Substitutions in a minibinder against a bacterial GNAT family acetyltransferase

Target, the acetyltransferase: MNITDRDITPAELERIYDDFRQIEMADGVPQRKTERFQFVLEDSGAVIGYVSGITEHKWFYLTDLWIAEPHRRHGLGTKLLTMLEQKAADIGMEHIYLWTAGFTNPLFYEKNGYTRFALLENKCEVEGYHQIGYRKDLT

Starting binder, 79 residues: MSEKAQIVARLIKKAFSSPHFNIFSVKVMVKGIRELESKNEKKELIEMLYKEAEEKAGSAYVRFEIYKILEELEKEVNQ

Computed backbone of the complex, before any changes:
């Protein structure tokens, strides 16, 4: 038995993924179907807003929410978020979650009905610059 | 498709459908692609990676990092 500092090979990594999937199958976990849903906001031929998420079983992972600086603080972030939440509910998602960067105003998600489930304090090596997990039930 | 290319193709499909996926998984796939003899197989697998990343990778930042890796690999294959 040897412990070696080396890179894993493609065949070895495939076998690990297979073993994880076999364990999940034995526990009754359905095959995960990852699918992206997104909306792009355009103005005068330029993209000024974007929202995106992917499915993870009955959880929807919000991966991106962005508004271009000249257009911020006009409710567009809430509009895009609400549209994606409705889409997630329409396709049968039961929950939505995300991780913020430290620059994200935490009041934004709280005002939209999200609750904090995790905090990684000072994750970016700046005091008060946290990574925060937020979630919301859609059902 | 060669045996080595088939392994990489299966790894791509399985990894992007797994909760254990991360950027390191892509680096393992790229290493496998570099070891292939066929230029056409390399190109086919690179295209598969672009498609999976666009559809299934997480944030735009993660997709951008994957695209940078694939652009470098394309340059190697086309030399």

The site has two parts. Binder helices 1 and 2 lie against a target helix that presents Pro10, Leu13 and Tyr17 beside the acidic Glu14 and Asp18. The stretch from binder helix 3 into helix 4 meets the target's strands around Arg36, Tyr50, Thr63 and Asp64. All structures and outcomes here are computed, and none has been measured. Each mutant is made from and compared with the template, meaning the best design so far, which is initially the starting binder.

1. Arg10Tyr and Glu55Leu. Binder Arg10, in helix 1, forms a salt bridge with target Glu14, while Glu55, in helix 3, only grazes target Glu35, Arg36 and Ile54. The pair is predicted to be deleterious, and the template stays. The mutant cannot be placed reliably on the target. Removing a positive charge opposite Glu14 is a plausible cost, but the two substitutions are not separated.

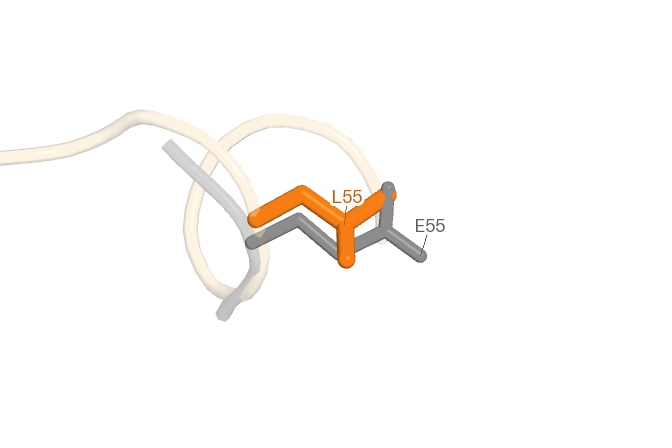
Close-up of Glu55Leu, with the old side chain gray and the new one orange; target residues are blue in the close-ups, but none is near enough to draw here. These views use one predicted model apiece and draw its polar contacts as dashes; the text follows the consensus of the predictions, so the two can differ.

2. Ile7Arg and Ser59His. In the template, Ile7 of helix 1 rests on target Pro10 and Ala11, and the loop residue Ser59 lies against target Thr63. The result is a large predicted loss. No dependable binding arrangement emerges. A long, charged arginine may suit the small nonpolar patch poorly, although the histidine could also contribute.

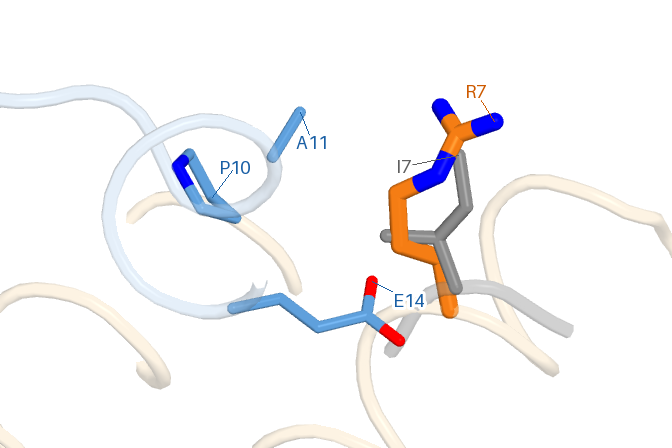
Ile7Arg, shown with target Pro10, Ala11 and Glu14.

3. Ala15Leu, Ser18Asn and Lys31Arg. Binder Ala15 in helix 1 and Ser18 in the following loop both touch target Tyr17, and Lys31 in helix 2 pairs with target Asp7. This combination is predicted to be strongly deleterious and is dropped. Its position on the target is uncertain, so contacts cannot explain the result or single out a substitution.

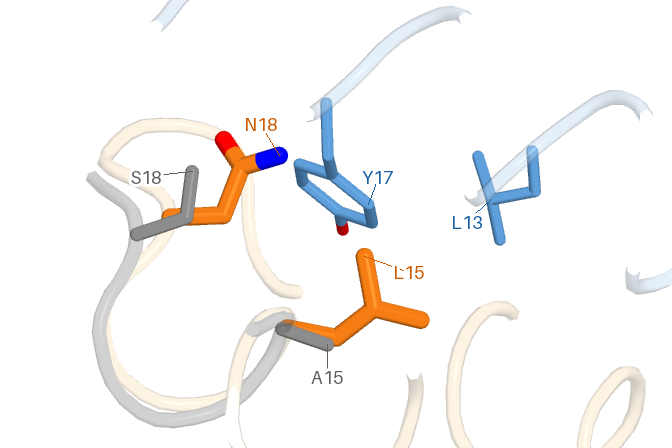
Ser18Asn and Ala15Leu near target Leu13 and Tyr17, with the mutant laid onto the template's pose.

4. Arg10Asn and Glu54Ala. Binder Arg10 makes its salt bridge to target Glu14, and Glu54 in helix 3 hydrogen-bonds through its backbone to target Arg36. A predicted loss follows. Asn10 still touches Glu14 but cannot pair with its charge, whereas Ala54 keeps the backbone bond. Since both mutants lacking Arg10 fare worse, the missing salt bridge is the likelier cause, though neither tests it alone.

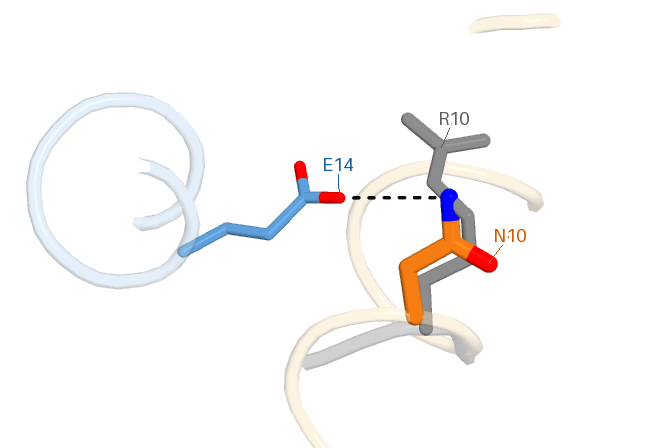
Arg10Asn beside target Glu14.

5. Lys31Arg, Glu55Asp and Ala57Ile. Binder Lys31 pairs with target Asp7, Glu55 has only glancing contacts, and Ala57, in the loop after helix 3, makes a backbone hydrogen bond to target Arg36. Together the substitutions give a large predicted loss. The modelled complex is too uncertain to read. A branched isoleucine may fit badly where the binder's backbone approaches Arg36, but the other changes cannot be excluded.

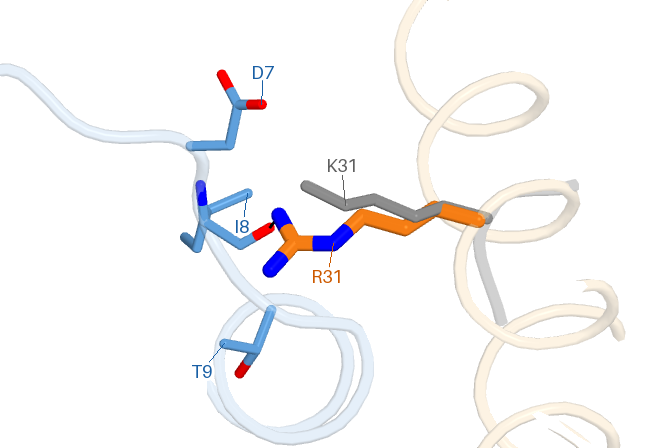
Lys31Arg with target Asp7, Ile8 and Thr9.

6. Ala15Ile, Ser18Asp and Phe21Ile. Binder Ala15 and Ser18 lie against target Tyr17, which the loop residue Phe21 just brushes. The mutant is predicted to be neutral and is not carried forward. Ile15 keeps the Tyr17 contact, Asp18 sits near the like-charged target Glu56, and Ile21 has no lasting partner. Binder Ser17 gains a backbone hydrogen bond to target Thr34, and binder Pro19 reaches target Ile54 and Glu56. Meanwhile binder Leu11, Lys14 and His20 lose their packing against target Tyr17, Asp18 and Phe20, respectively. The interface appears to trade some contacts for others of similar worth.

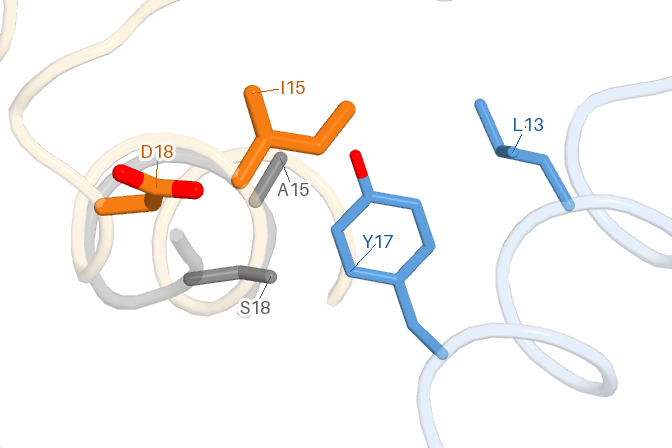
Ser18Asp and Ala15Ile with target Leu13 and Tyr17.

7. Ser17Val and Ala57Pro. Binder Ser17, at the end of helix 1, skims the target loop at Gln31, Arg32 and Thr34, while the backbone of Ala57 bonds to target Arg36. The predicted loss is large, and the mutant has no well-defined place on the target. Valine offers the polar loop no side-chain hydrogen bond, and proline restricts the backbone near Arg36. Either could be responsible.

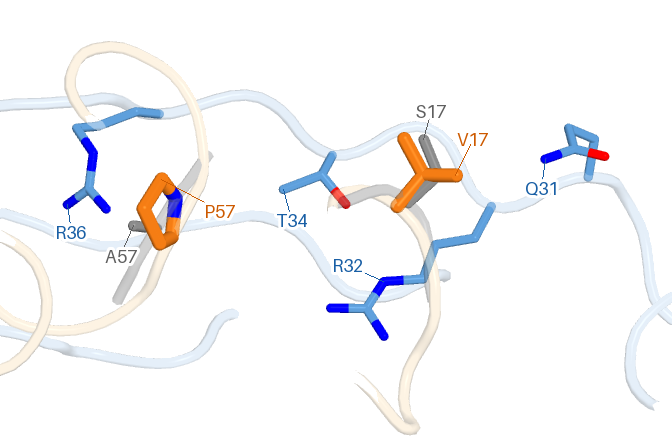
Ala57Pro and Ser17Val with target Gln31, Arg32, Thr34 and Arg36.

8. Ser17Tyr and Arg63Trp. Binder Ser17 hardly contacts the target. Arg63, in helix 4, forms a salt bridge with target Asp64, hydrogen-bonds to target Tyr50 and lies against target Arg36 despite their like charges. The substitutions are predicted to be strongly deleterious. No trustworthy complex is obtained. Tryptophan cannot replace the charge pairing of Arg63, which is a reasonable explanation, though a bulky ring at binder position 17 may also interfere.

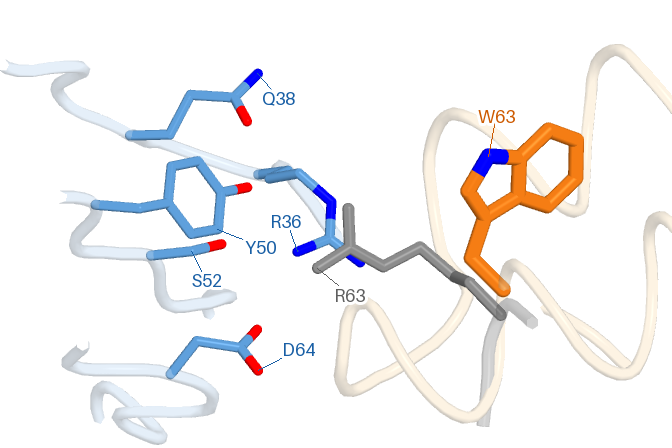
Arg63Trp among target Arg36, Gln38, Tyr50, Ser52 and Asp64.

9. Ser17Asp and Ala57Gly. Binder Ser17 sits at the fringe of the target loop around Thr34, and Ala57 has its backbone bond to target Arg36. This is a predicted gain, and the mutant becomes the template. Asp17 hydrogen-bonds to both the backbone and the side chain of Thr34, while Gly57 makes only light contact with Arg36 in this comparison. The carboxylate probably anchors the end of helix 1, and glycine may ease the turn after helix 3, but their shares are unknown.

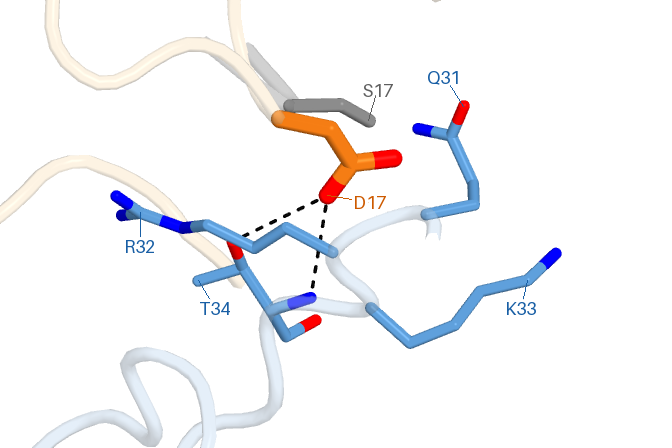
Ser17Asp with target Gln31, Arg32, Lys33 and Thr34.

10. His20Trp, Phe24Tyr and Ser25Thr. The binder's loop residue His20 touches target Phe20. In helix 2, Phe24 has no consistent partner and Ser25 hydrogen-bonds to target Tyr17. The set is predicted to be beneficial, and all three substitutions join the template. Trp20 spreads across target Tyr17, Phe20 and Glu24. Tyr24 hydrogen-bonds to target Asp7 and rests on target Ile8. Thr25 keeps the bond to Tyr17 and adds packing against it, while binder Ser18 loses that contact. The added hydroxyl at position 24 and fuller coverage of the target helix may both help, but no substitution is isolated.

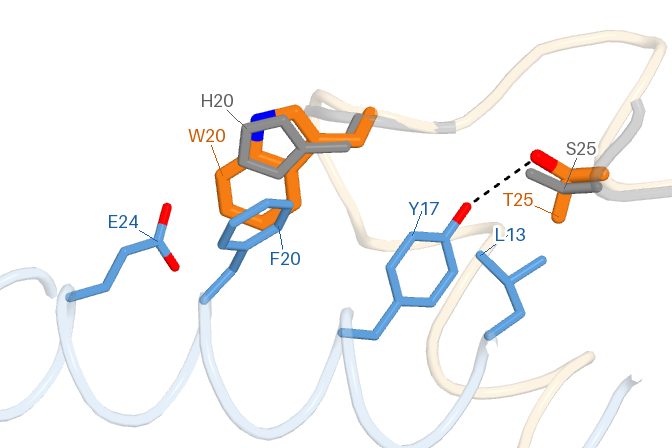
His20Trp and Ser25Thr with target Leu13, Tyr17, Phe20 and Glu24.

11. Lys4Glu and Ser59Pro. Binder Lys4, in helix 1, makes no persistent target contact, and Ser59 touches target Thr63. The prediction is neutral, so the template is unchanged. Glu4 also finds no partner. Pro59 contacts target Tyr61 as well as Thr63, and binder Thr25 reaches target Leu13. The loop seems to accommodate proline without a net benefit from the extra packing.

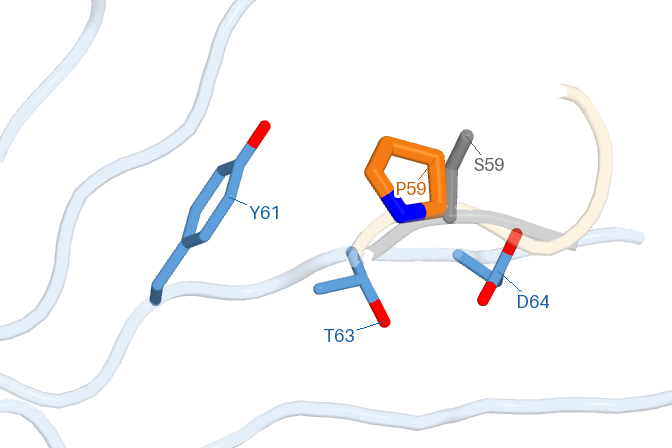
Ser59Pro with target Tyr61, Thr63 and Asp64.

12. Lys14Tyr and Ala60Val. Binder Lys14, in helix 1, forms salt bridges with target Glu14 and Asp18, and Ala60, in helix 4, bonds through its backbone to target Asp64. The mutant shows a predicted loss. Tyr14 lies against target Glu14, Tyr17 and Asp18, hydrogen-bonding to the last. Val60 keeps the backbone bond and adds contact with target Tyr50 and Asp64. Binder Ile7 shifts from target Pro10 toward Glu14, and binder Ser18 and Trp20 gain interactions with Tyr17. The added contacts apparently fail to repay the lost charge pairing, although valine may carry its own cost.

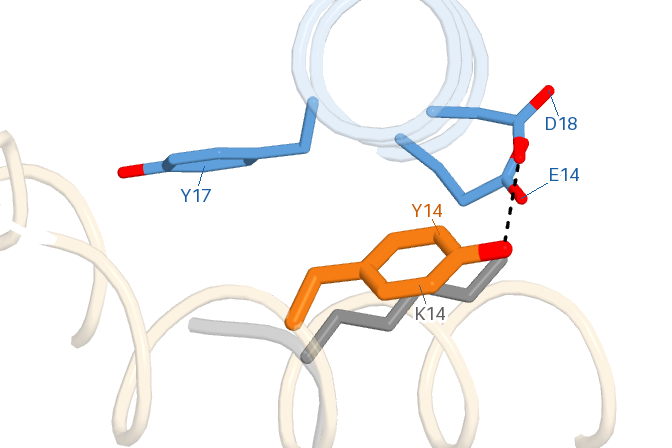
Lys14Tyr with target Glu14, Tyr17 and Asp18.

13. Lys31Arg and Ser59Pro. Binder Lys31 pairs with target Asp7, and Ser59 lies on target Thr63. Neither gain nor loss is predicted, and the template stays. Arg31 preserves the salt bridge, packs against Asp7 and hydrogen-bonds to the backbone of target Ile8. Pro59 again adds contact with target Tyr61. Either positive side chain seems adequate at position 31, which suggests that the losses in mutants 3 and 5 owe more to their other substitutions.

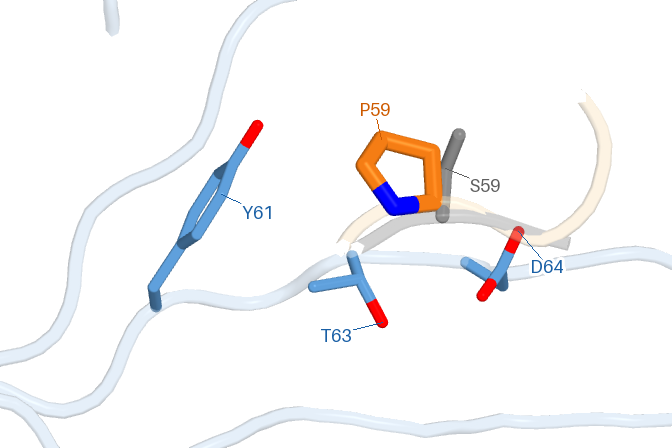
Ser59Pro, shown beside target Tyr61, Thr63 and Asp64.

14. Thr25Val and Lys56Gln. Binder Thr25 both touches and hydrogen-bonds to target Tyr17, and Lys56, in helix 3, rests against target Thr34. The pair is predicted to be deleterious. Val25 contacts target Leu13 instead of Tyr17, binder Tyr24 loses target Ile8, and Gln56 still touches Thr34. Valine resembles threonine in shape but lacks its hydroxyl, so the lost hydrogen bond is the likely cause, with the charge change at position 56 not ruled out.

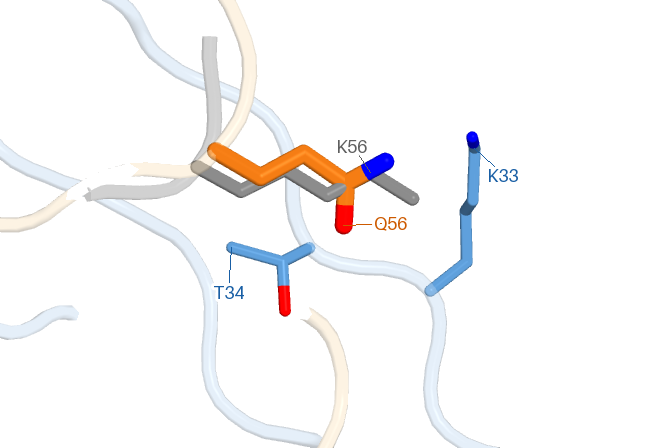
Lys56Gln with target Lys33 and Thr34.

15. Lys31Arg, Ser59Pro and Tyr61Ser. Binder Lys31 and Ser59 meet target Asp7 and Thr63, respectively, while the binder's own Tyr61, in helix 4, has no stable target contact. The outcome is predicted to be neutral, and nothing is adopted. Arg31 holds the salt bridge, Pro59 touches target Tyr61 and Thr63, and Ser61 remains unengaged. Comparison with mutant 13 suggests that the binder's ring at position 61 matters little to the interface.

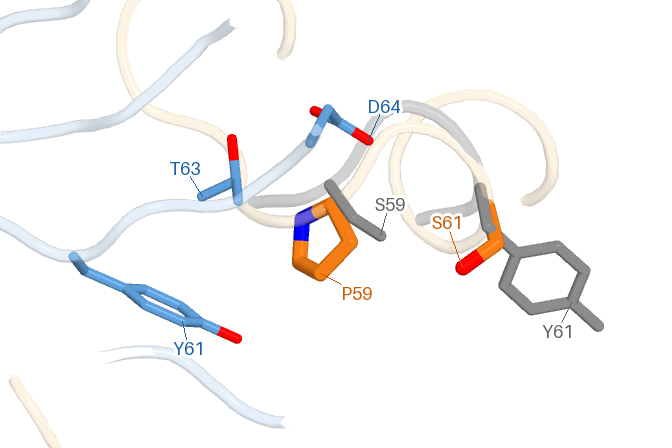
Binder Ser59Pro and Tyr61Ser with target Tyr61, Thr63 and Asp64.

16. Val8Ile, Trp20His and Lys31Arg. Binder Val8, in helix 1, just reaches target Pro10; Trp20 covers target Tyr17, Phe20 and Glu24; and Lys31 pairs with target Asp7. The prediction is essentially unchanged, and the template is kept. Binder Ile8 settles against Pro10, His20 retains only Phe20, Arg31 keeps the salt bridge, and binder Val28 gains contact with target Ile8. Either the new packing offsets the smaller ring, or tryptophan contributes less to mutant 10 than its contacts suggest.

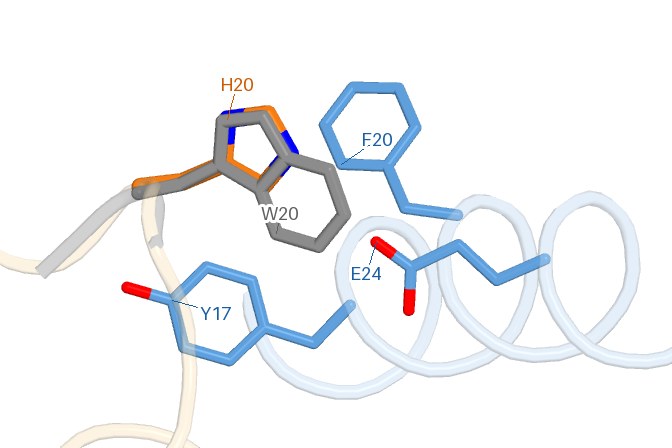
Trp20His with target Tyr17, Phe20 and Glu24.

The best design is mutant 10, which carries Ser17Asp, His20Trp, Phe24Tyr, Ser25Thr and Ala57Gly. It shows a large predicted gain over the starting binder, and its interface is modelled with confidence.

Final binder: MSEKAQIVARLIKKAFDSPWFNIYTVKVMVKGIRELESKNEKKELIEMLYKEAEEKGGSAYVRFEIYKILEELEKEVNQ

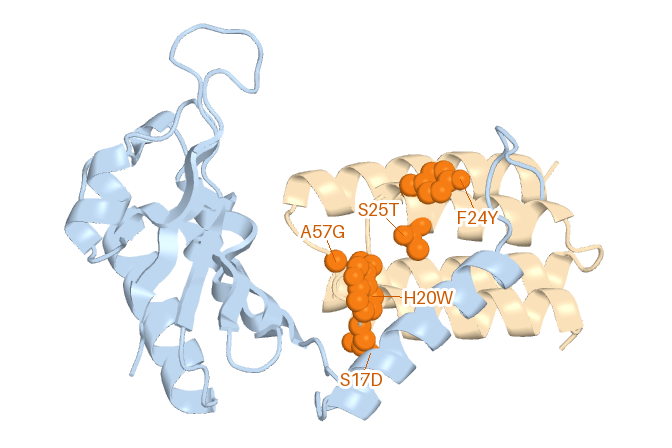
The whole final complex, with the target pale blue, the binder pale orange and the side chains that differ from the start as orange spheres.

Along the target helix, the predictions favor nonpolar packing bordered by positive charge. Binder Ile7, Leu11, Ala15 and Val28 cover the surface formed by target Pro10, Ala11, Leu13 and Tyr17. Binder Arg10 and Lys14 complement target Glu14 and Asp18, and either lysine or arginine at position 31 serves target Asp7. A small hydroxyl side chain at binder position 25 suits target Tyr17. Binder Tyr24 and Trp20 are favored as a group with Thr25, although histidine at position 20 is tolerated in one combination.

Toward the target's loop and strands, the predictions favor binder Asp17, which bonds to target Thr34, together with Gly57. In the final model the backbone of binder residues 54, 55, 57 and 58 engages target Arg36, so backbone shape probably matters there. Binder Arg63 supplies charge and hydrogen bonding for target Asp64 and Tyr50.

Because every mutant combines substitutions, the cautions are inferences. The predictions argue against removing the positive charges at binder positions 10, 14 and 63 or the hydroxyl at 25, and against arginine at 7, valine or tyrosine at 17, and isoleucine or proline at 57. Extra packing alone, as with proline at 59, does not reliably bring a predicted gain.